# Fitting a minibinder to S-adenosylmethionine decarboxylase

How does a small protein hold a surface where an exposed strand lies beside a helix? The strand offers backbone groups for hydrogen bonding, while the helix mixes charged and hydrophobic side chains, and any polar group taken out of water needs a new partner. This is the problem posed by our target, the S-adenosylmethionine decarboxylase proenzyme from Gammaproteobacteria.

Target sequence: MKPLGQHYLMECDGVDKTLLANPEQLKNVLYQSAQAANAQVLLGHCHHFGEGQGVTGVLLLQESHISIHTWPEYAYAAIDVFMCGEAQPQRAIEVLLMSLQPTHHRCQLIARSPLMMAQGRVAPYVL

Starting binder, 63 residues: MVDIYDVKSKDLKSALRKVIREFEKKGKKVDADPQEIGGERRVLVEAVDKDNNVDFRIFRVLN

Here is the predicted structure of the unmutated complex.
Amino acid sequence: MKPLGQHYLMECDGVDKTLLANPEQLKNVLYQSAQAANAQVLLGHCHHFGEGQGVTGVLLLQESHISIHTWPEYAYAAIDVFMCGEAQPQRAIEVLLMSLQPTHHRCQLIARSPLMMAQGRVAPYVL
Amino acid sequence: MVDIYDVKSKDLKSALRKVIREFEKKGKKVDADPQEIGGERRVLVEAVDKDNNVDFRIFRVLN
């Protein structure tokens, strides 16, 4: 049974530092990731903390969101891909990996659903 | 670690079967997602373990 939402949390190490300090390129990467997942972008913004410094960026989607926060000084990006409905967030992850080309990454997938829909584990006793 | 592999079209099925079998032997739930993006054929293999850790393999398919 498919959960209501799928939430990927990803660490990317060894990413090109110039890319991680470039809000326009990162915004384009996020847009391409949303398109690959068949997600509709409602709003997008990347904030640059200064020349050579990190970027925090987010796309608001009809299907939830994608976000990134970068630390060029560590060659590191922290990424959230949260999507629901008919979107395919694994395809956004693929684009992110191909675009960022990390030397090492770690990813977790967390199912997002109401507690009442948990597979037979939801107790009828709510205190 | 990003594992991207170039594979010839004739070898894709056997390469996918090998990777899927390796993940399943480790008790992971595996999904393979073929795509075509800008004329490039790719297959994303996703394997999820019981602790929600995800491993990926990306195949770029050559002629």
């Amino acid at each position: 049974m498919k959960p209501l939402g799928q939430h990927y949390l990803m660490e990317c190490d060894g990413v090109d530092k110039t890319l991680l300090a470039n809000p326009e390129q990162l915004k384009n990467v996020l847009y391409q990731s949303a398109q690959a997942a068949n997600a509709q972008v409602l709003l997008g913004h990347c904030h640059h903390f200064g020349e050579g410094q990190g970027v925090t960026g987010v796309l608001l989607l009809q299907e939830s969101h994608i976000s990134i926060h970068t630390w060029p000084e560590y060659a590191y990006a922290a990424i959230d891909v949260f999507m629901c409905g008919e979107a395919q967030p694994q395809r956004a992850i693929e684009v992110l990996l191909m675009s960022l080309q990390p030397t090492h990454h770690r990813c977790q997938l967390i199912a997002r659903s109401p507690l009442m829909m948990a597979q037979g584990r939801v107790a009828p006793y709510v205190l | 670690m990003v594992d991207i592999y170039d594979v010839k079209s004739k070898d894709l099925k056997s390469a996918l079967r090998k990777v899927i079998r390796e993940f399943e032997k480790k008790g992971k739930k595996v999904d393979a997602d073929p795509q075509e993006i800008g004329g490039e054929r790719r297959v994303l293999v996703e394997a999820v373990d019981k602790d929600n850790n995800v491993d990926f393999r990306i195949f770029r398919v050559l002629n």

All structures and binding outcomes here are computed, not measured.

At the start, the binder's fourth strand pairs with the target strand through backbone hydrogen bonds, Asn52 to target Leu109 and Val54 to target Cys107. Binder Phe56 rests against target Tyr8, Ile93, Leu97 and Cys107. Over the helix, binder Asp33 forms a salt bridge with target Arg91, and binder Arg42 with target Glu94. Each step modifies the current lead, the best design so far.

## 1. M1G/D3P/Q35S

Does M1G/D3P/Q35S give better affinity than the starting design has?

Result: Yes, better predicted affinity, and this becomes the current lead. In the binder's N-terminal loop, Asp3 had no lasting contact, whereas Pro3 lies against target His105. Gly1, like the methionine before it, only grazes the target. On the second strand, Ser35 keeps glutamine's hydrogen bond to target Glu94 and replaces packing against target Arg91 with a hydrogen bond. Binder Phe56 also gains a backbone hydrogen bond to target His105. Proline may steady the loop, but no single substitution can claim the gain.

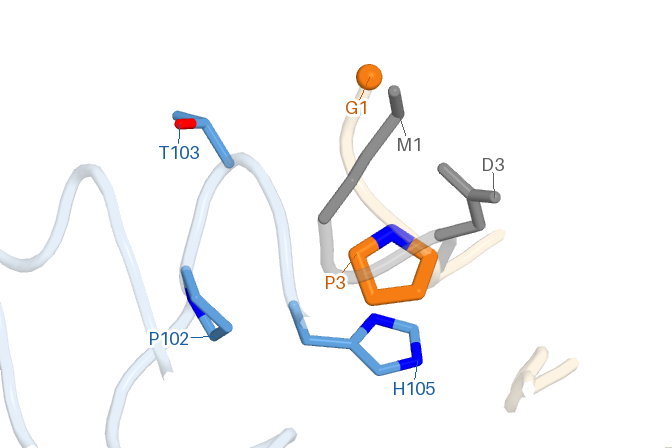
M1G and D3P near target Pro102, Thr103 and His105, with the old binder laid onto the new pose, old side chains in gray, new ones in orange and target residues in blue. The close-ups each come from a single predicted structure, whose polar contacts are dashed; the text goes by what most predictions agree on, which may be fewer bonds.

## 2. I58L/R60E

What is the verdict on I58L/R60E: tighter, looser or the same binding?

Result: Far looser, by prediction. On the lead's fourth strand, Ile58 covers target Glu94, Leu97 and Met98, and Arg60 also leans on that methionine. The variant cannot be placed reliably, so its contacts are unknown. Reversing a charge near target Glu94 could be costly, but that effect is entangled with the change of shape at position 58.

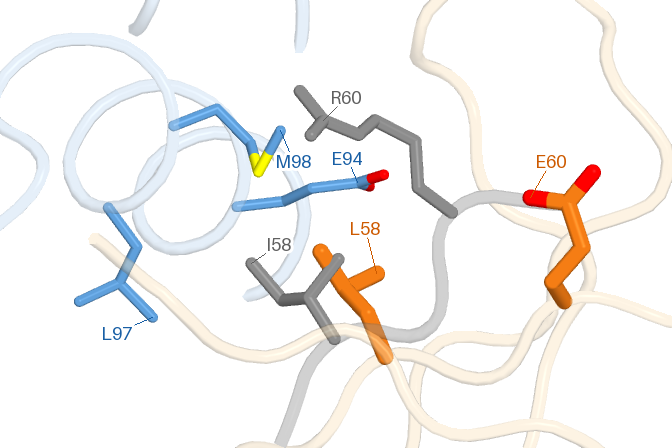
I58L and R60E with target Glu94, Leu97 and Met98.

## 3. I58L

How does I58L alone compare with the current lead in affinity?

Result: It is predicted to fall short. Leu58 still meets target Glu94 and Met98 but loses Leu97. Leucine and isoleucine are isomers, so the position of the branch appears to matter here. The milder loss than in step 2 suggests that R60E added damage there.

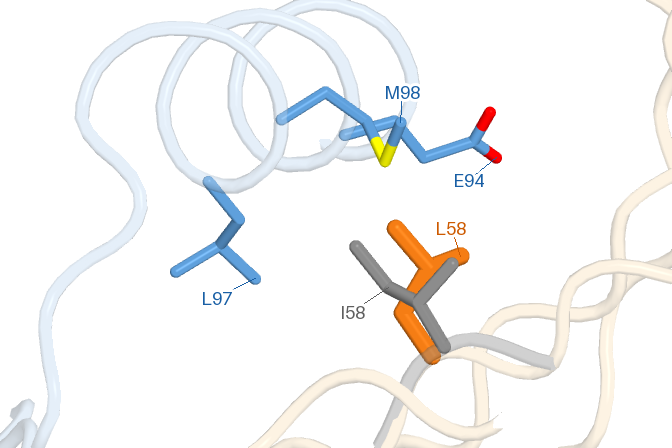
I58L beside target Glu94, Leu97 and Met98.

## 4. I37L

Is I37L likely to make the binder stickier toward the target?

Result: Yes, it is predicted to be stickier, and it is carried forward. In a binder loop, Ile37 only brushed target Ala36, Glu94 and Val95, while Leu37 settles against Glu94. Farther away, binder Gly1 gains a backbone hydrogen bond with target His105, and binder Pro3 reaches target Leu97 and Pro102. Leucine's more distant branch may fit better against the carbon portion of the glutamate. The same exchange can thus help at one position and hurt at another.

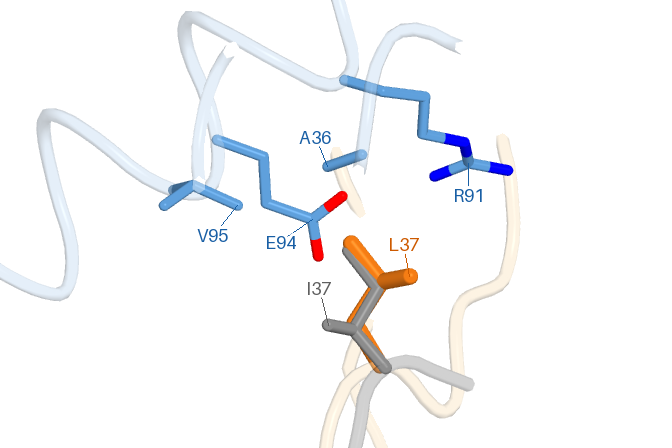
I37L among target Ala36, Arg91, Glu94 and Val95.

## 5. A15H/S35T/L37I

Which binds more strongly, A15H/S35T/L37I or the current lead?

Result: The current lead, as modelled. Thr35 rests on target Arg91 but lacks serine's hydrogen bond to target Glu94, and restoring Ile37 removes packing against that same glutamate. Position 15, in the binder's helix, makes no stable contact either way. A poorer hold on the glutamate is a plausible cause, consistent with step 4.

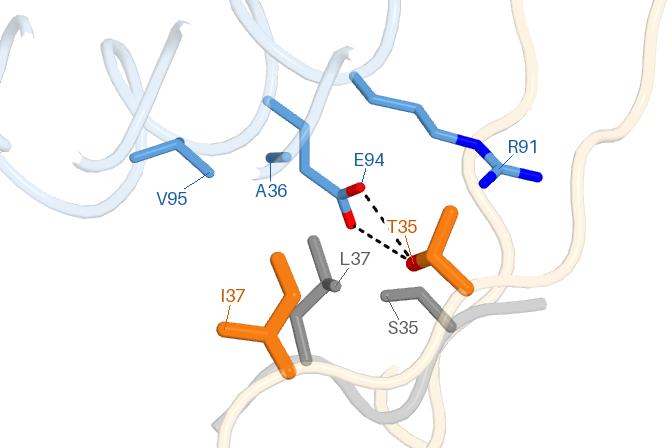
L37I and S35T with target Ala36, Arg91, Glu94 and Val95.

## 6. V2S/D6T

Does V2S/D6T improve on the affinity of the current lead?

Result: Yes, computed affinity improves, and both substitutions are kept. Val2 only skimmed target Thr103 and His104, whereas Ser2 pairs its backbone with that of Thr103. Meanwhile, binder Gly1 gives up its bonding to target His105. Position 6, on the first strand, has no steady contact before or after. Serine may let the loop sit differently, although removing the charge of Asp6 could also contribute.

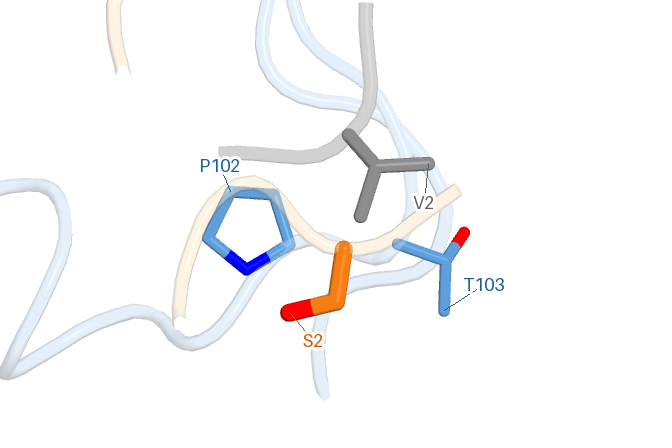
V2S beside target Pro102 and Thr103.

## 7. R42Y/L44F

Tighter, looser or the same: what does R42Y/L44F do to binding?

Result: Much looser binding is predicted. Both positions lie on the binder's third strand. Tyr42 retains contact with target Met98 but cannot replace arginine's salt bridge to target Glu94. Phe44 spreads across target Gln90, Arg91 and Glu94, where leucine met only Gln90. Broader aromatic contact seems a poor trade for charge pairing, though either substitution could be responsible.

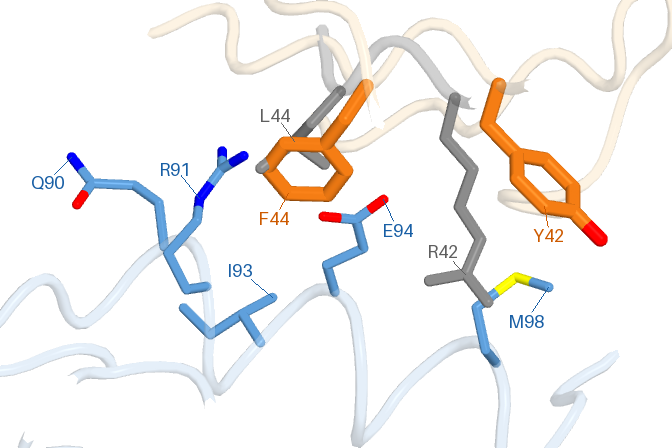
L44F and R42Y with target Gln90, Arg91, Ile93, Glu94 and Met98.

## 8. D51L

Where does the affinity of D51L stand relative to the current lead?

Result: It falls far short in the prediction. At this binder loop position, aspartate and leucine alike scarcely reach target Gln108, so the contacts do not explain the loss. Aspartate often stabilizes turns, and it may help shape the one entering the fourth strand.

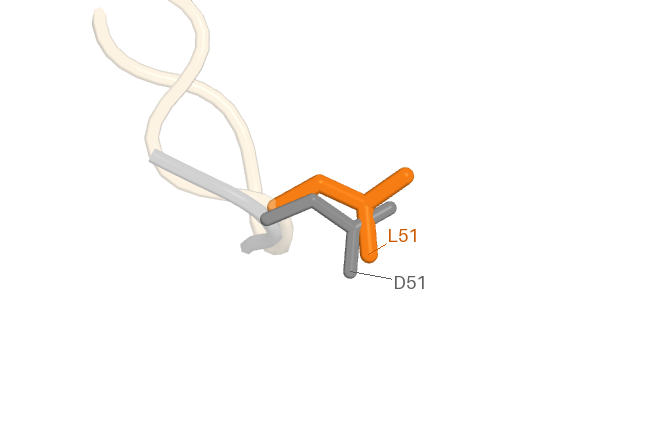
D51L, with no target residue near enough to draw.

## 9. I4V/K25R/I58V

Should we expect I4V/K25R/I58V to make the binder stickier?

Result: No, it is modelled as less sticky. On the first strand, Ile4 lay against target Met98 and Gln101, while Val4 meets target Leu97 instead. Val58 keeps isoleucine's partners, and position 25 in the binder's helix stays off the interface. Binder Leu37 loses its packing against target Ala36 and Glu94. The shorter side chains may fill the interface less well, but this step cannot apportion the loss.

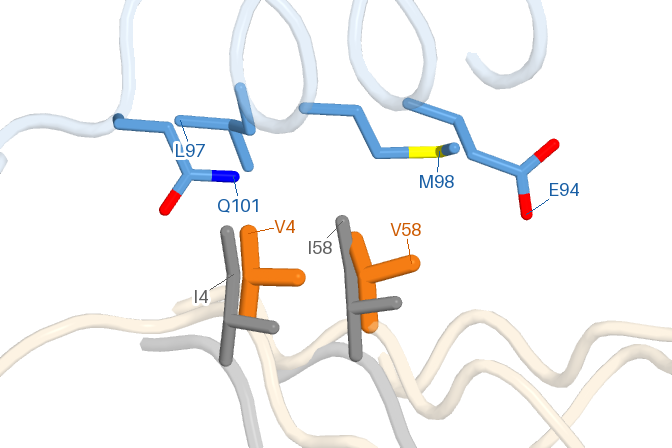
I58V and I4V with target Glu94, Leu97, Met98 and Gln101.

## 10. G1M/S35N

Rank G1M/S35N against the current lead: which holds the target more strongly?

Result: The current lead is predicted to. Met1 keeps a hydrogen bond to target His104 but loses the backbone pairing that Gly1 now makes with target Thr103. Asn35 still bonds to target Glu94 and adds packing against target Arg91, yet nearby binder Leu37 comes away from target Ala36 and Glu94. Small residues may be easier to accommodate at either position.

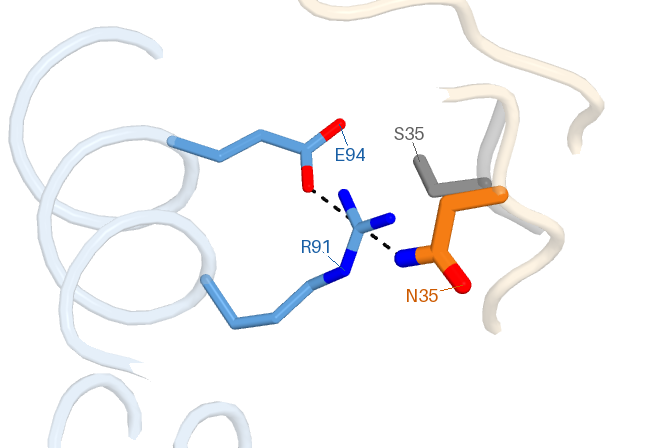
S35N beside target Arg91 and Glu94.

## 11. I4Y/D55H

Does I4Y/D55H give better affinity than the current lead has?

Result: No, predicted affinity is much poorer. Tyr4 trades packing on target Met98 for hydrogen bonds to the backbone of target Leu97 and Pro102. On the fourth strand, His55 loses aspartate's faint contact with target His105. The whole binder shifts, and its N-terminal loop loses contacts with target Thr103, His104 and His105. The bulky tyrosine may win its bonds by displacing its neighbours, though His55 could share the blame.

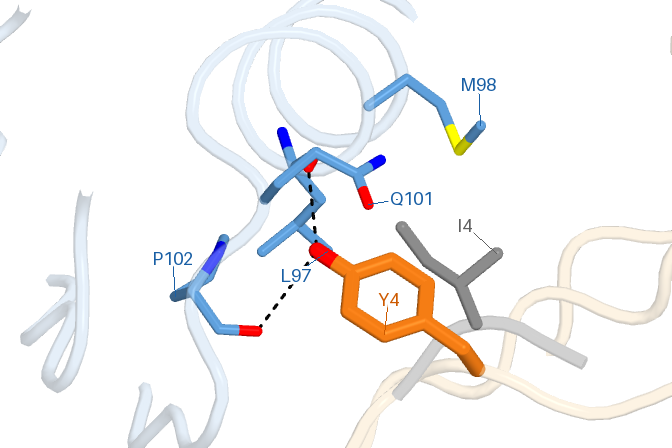
I4Y with target Leu97, Met98, Gln101 and Pro102.

## 12. P34W/V54Y

Is binding tighter, looser or the same with P34W/V54Y?

Result: Far looser, as computed, and no dependable bound arrangement emerges. In the lead, Val54 pairs with the backbone of target Cys107 and nestles against target Cys107, Gln108 and Leu109. Pro34, on the second strand, hardly meets target Arg91. Tyrosine might crowd the paired strands, or tryptophan might disturb the binder's own shape.

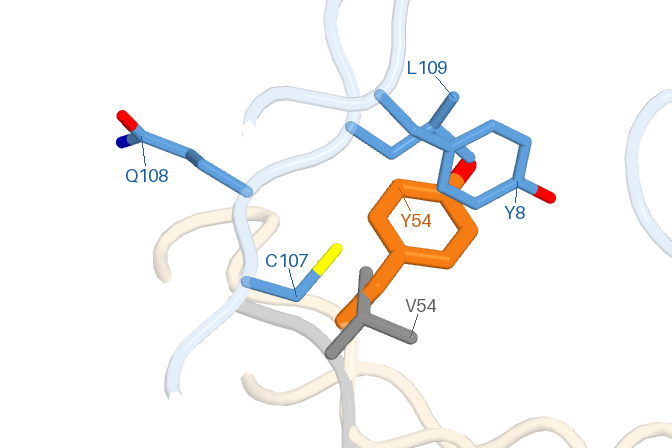
V54Y, laid onto the earlier design's pose, with target Tyr8, Cys107, Gln108 and Leu109.

## 13. P3E/D33Y

How does P3E/D33Y compare in affinity with the current lead?

Result: Its modelled affinity falls short. On the second strand, Tyr33 packs and hydrogen-bonds with target Gln90, but aspartate's salt bridge to target Arg91 is gone. Glu3 still lies against target His105, yet binder Gly1 and Ser2 lose their bonds to target His104 and Thr103, respectively. Lost charge pairing and a more flexible loop are both reasonable explanations.

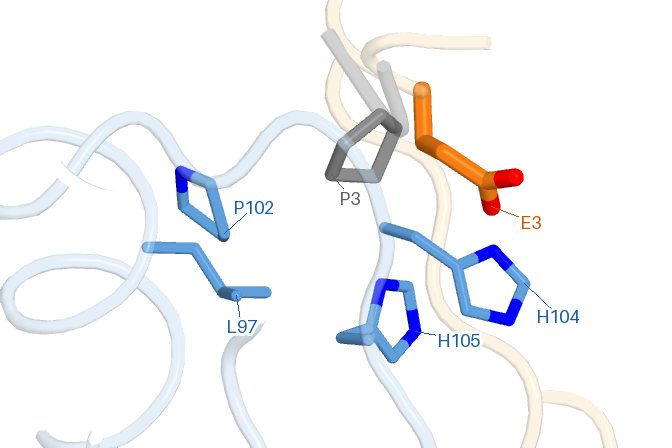
P3E with target Leu97, Pro102, His104 and His105.

## 14. R42L/L44N/D55N

Is R42L/L44N/D55N likely to yield a stickier binder?

Result: No, it is expected to be far less sticky. Its placement is too uncertain for contacts to be read. Chemically, Leu42 cannot form arginine's salt bridge with target Glu94, Asn44 puts a polar group where leucine lay against target Gln90, and Asn55 removes a charge near target His105. Any of these could contribute.

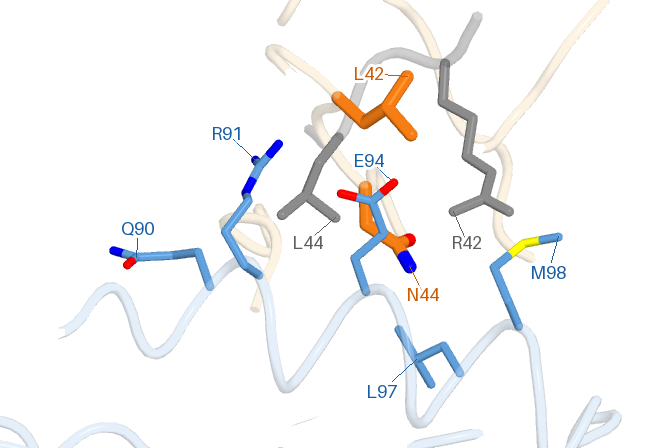
R42L and L44N, laid onto the earlier design's pose, with target Gln90, Arg91, Glu94, Leu97 and Met98.

## 15. S2V/R42Y/E46Q

Between S2V/R42Y/E46Q and the current lead, which binds more strongly?

Result: The current lead, by a wide predicted margin. Val2 touches target Leu97 but forfeits the backbone pairing with target Thr103. On the third strand, Gln46 keeps glutamate's hydrogen bond to target Tyr8 without its packing, and Tyr42 again lacks the salt bridge to target Glu94. Steps 7, 14 and 15 all remove Arg42 and all fare very badly, which implicates it without isolating it.

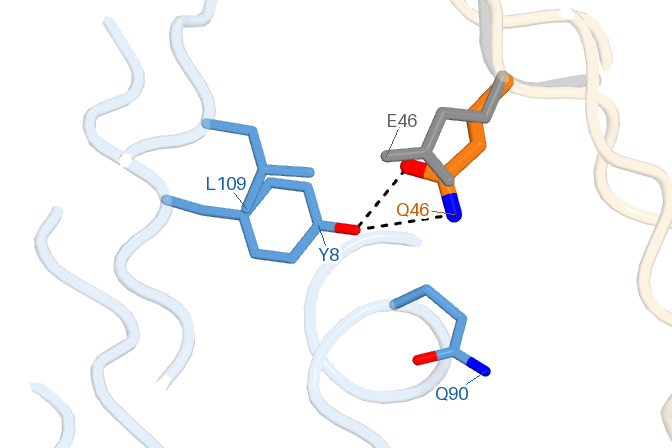
E46Q with target Tyr8, Gln90 and Leu109.

## 16. I4V

Does I4V alone raise affinity above that of the current lead?

Result: No, computed affinity is poorer. Val4 holds target Met98 but no longer reaches target Gln101, and binder Leu37 again loses target Ala36 and Glu94. Removing a single methyl group is enough to set the design back, so I4V may account for at least part of the loss in step 9.

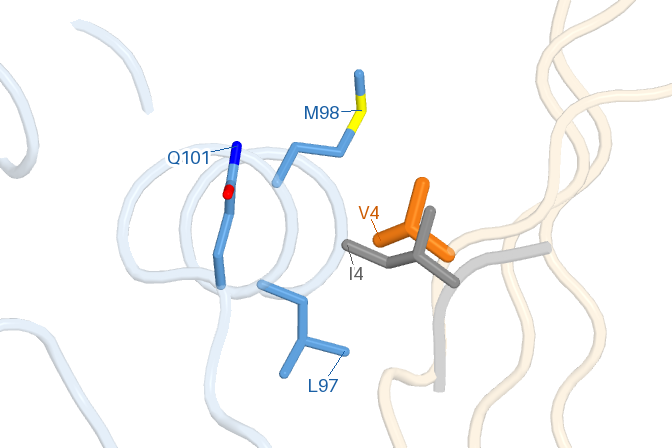
I4V beside target Leu97, Met98 and Gln101.

## 17. K25R

What is the verdict on K25R alone: tighter, looser or the same?

Result: About the same in the prediction, so the current lead stays. Neither lysine nor arginine makes a lasting target contact from this position in the binder's helix, and the charge is conserved. K25R was probably a bystander in step 9.

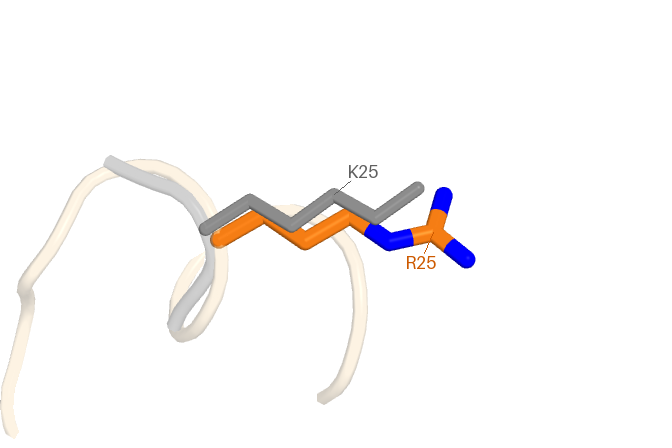
K25R, with no target residue close enough to show.

## What this target wants from a binder

The best design is the one from step 6, carrying M1G/V2S/D3P/D6T/Q35S/I37L. It is predicted to bind far better than the start, with a confidently modelled interface.

Final sequence: GSPIYTVKSKDLKSALRKVIREFEKKGKKVDADPSELGGERRVLVEAVDKDNNVDFRIFRVLN

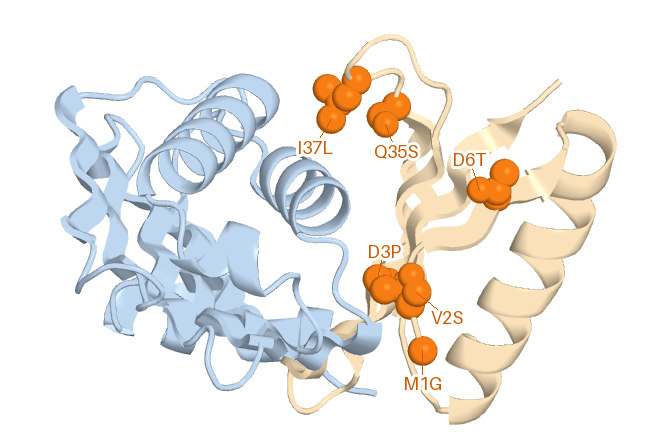
The whole final complex, with the target pale blue, the binder pale orange and side chains that differ from the start as orange spheres.

Along the target strand, the predictions favor backbone pairing: binder Asn52 and Val54 with target Leu109 and Cys107, and binder Gly1 and Ser2 with target Thr103. Small residues followed by Pro3 appear to suit that N-terminal loop.

For packing, they favor hydrophobic side chains of particular shapes. Binder Phe56, never varied here, spans the target's helix and strand. Isoleucine is preferred at binder positions 4 and 58, around target Met98, and leucine at binder position 37, against target Ala36 and Glu94. Binder Leu44 rests on target Gln90.

For the polar groups, they favor complementary partners: binder Asp33 for target Arg91, binder Arg42 and a small Ser35 for target Glu94, and binder Glu46 for target Tyr8. They also favor keeping binder Asp51, despite its minimal contact.

The predictions argue against giving up the salt bridges or shortening Ile4. They also disfavor a negative charge at binder position 60 and large aromatic rings at binder positions 4, 33, 34, 42, 44 and 54, although these changes, like the removal of the salt bridges, are seen only in combination with other substitutions.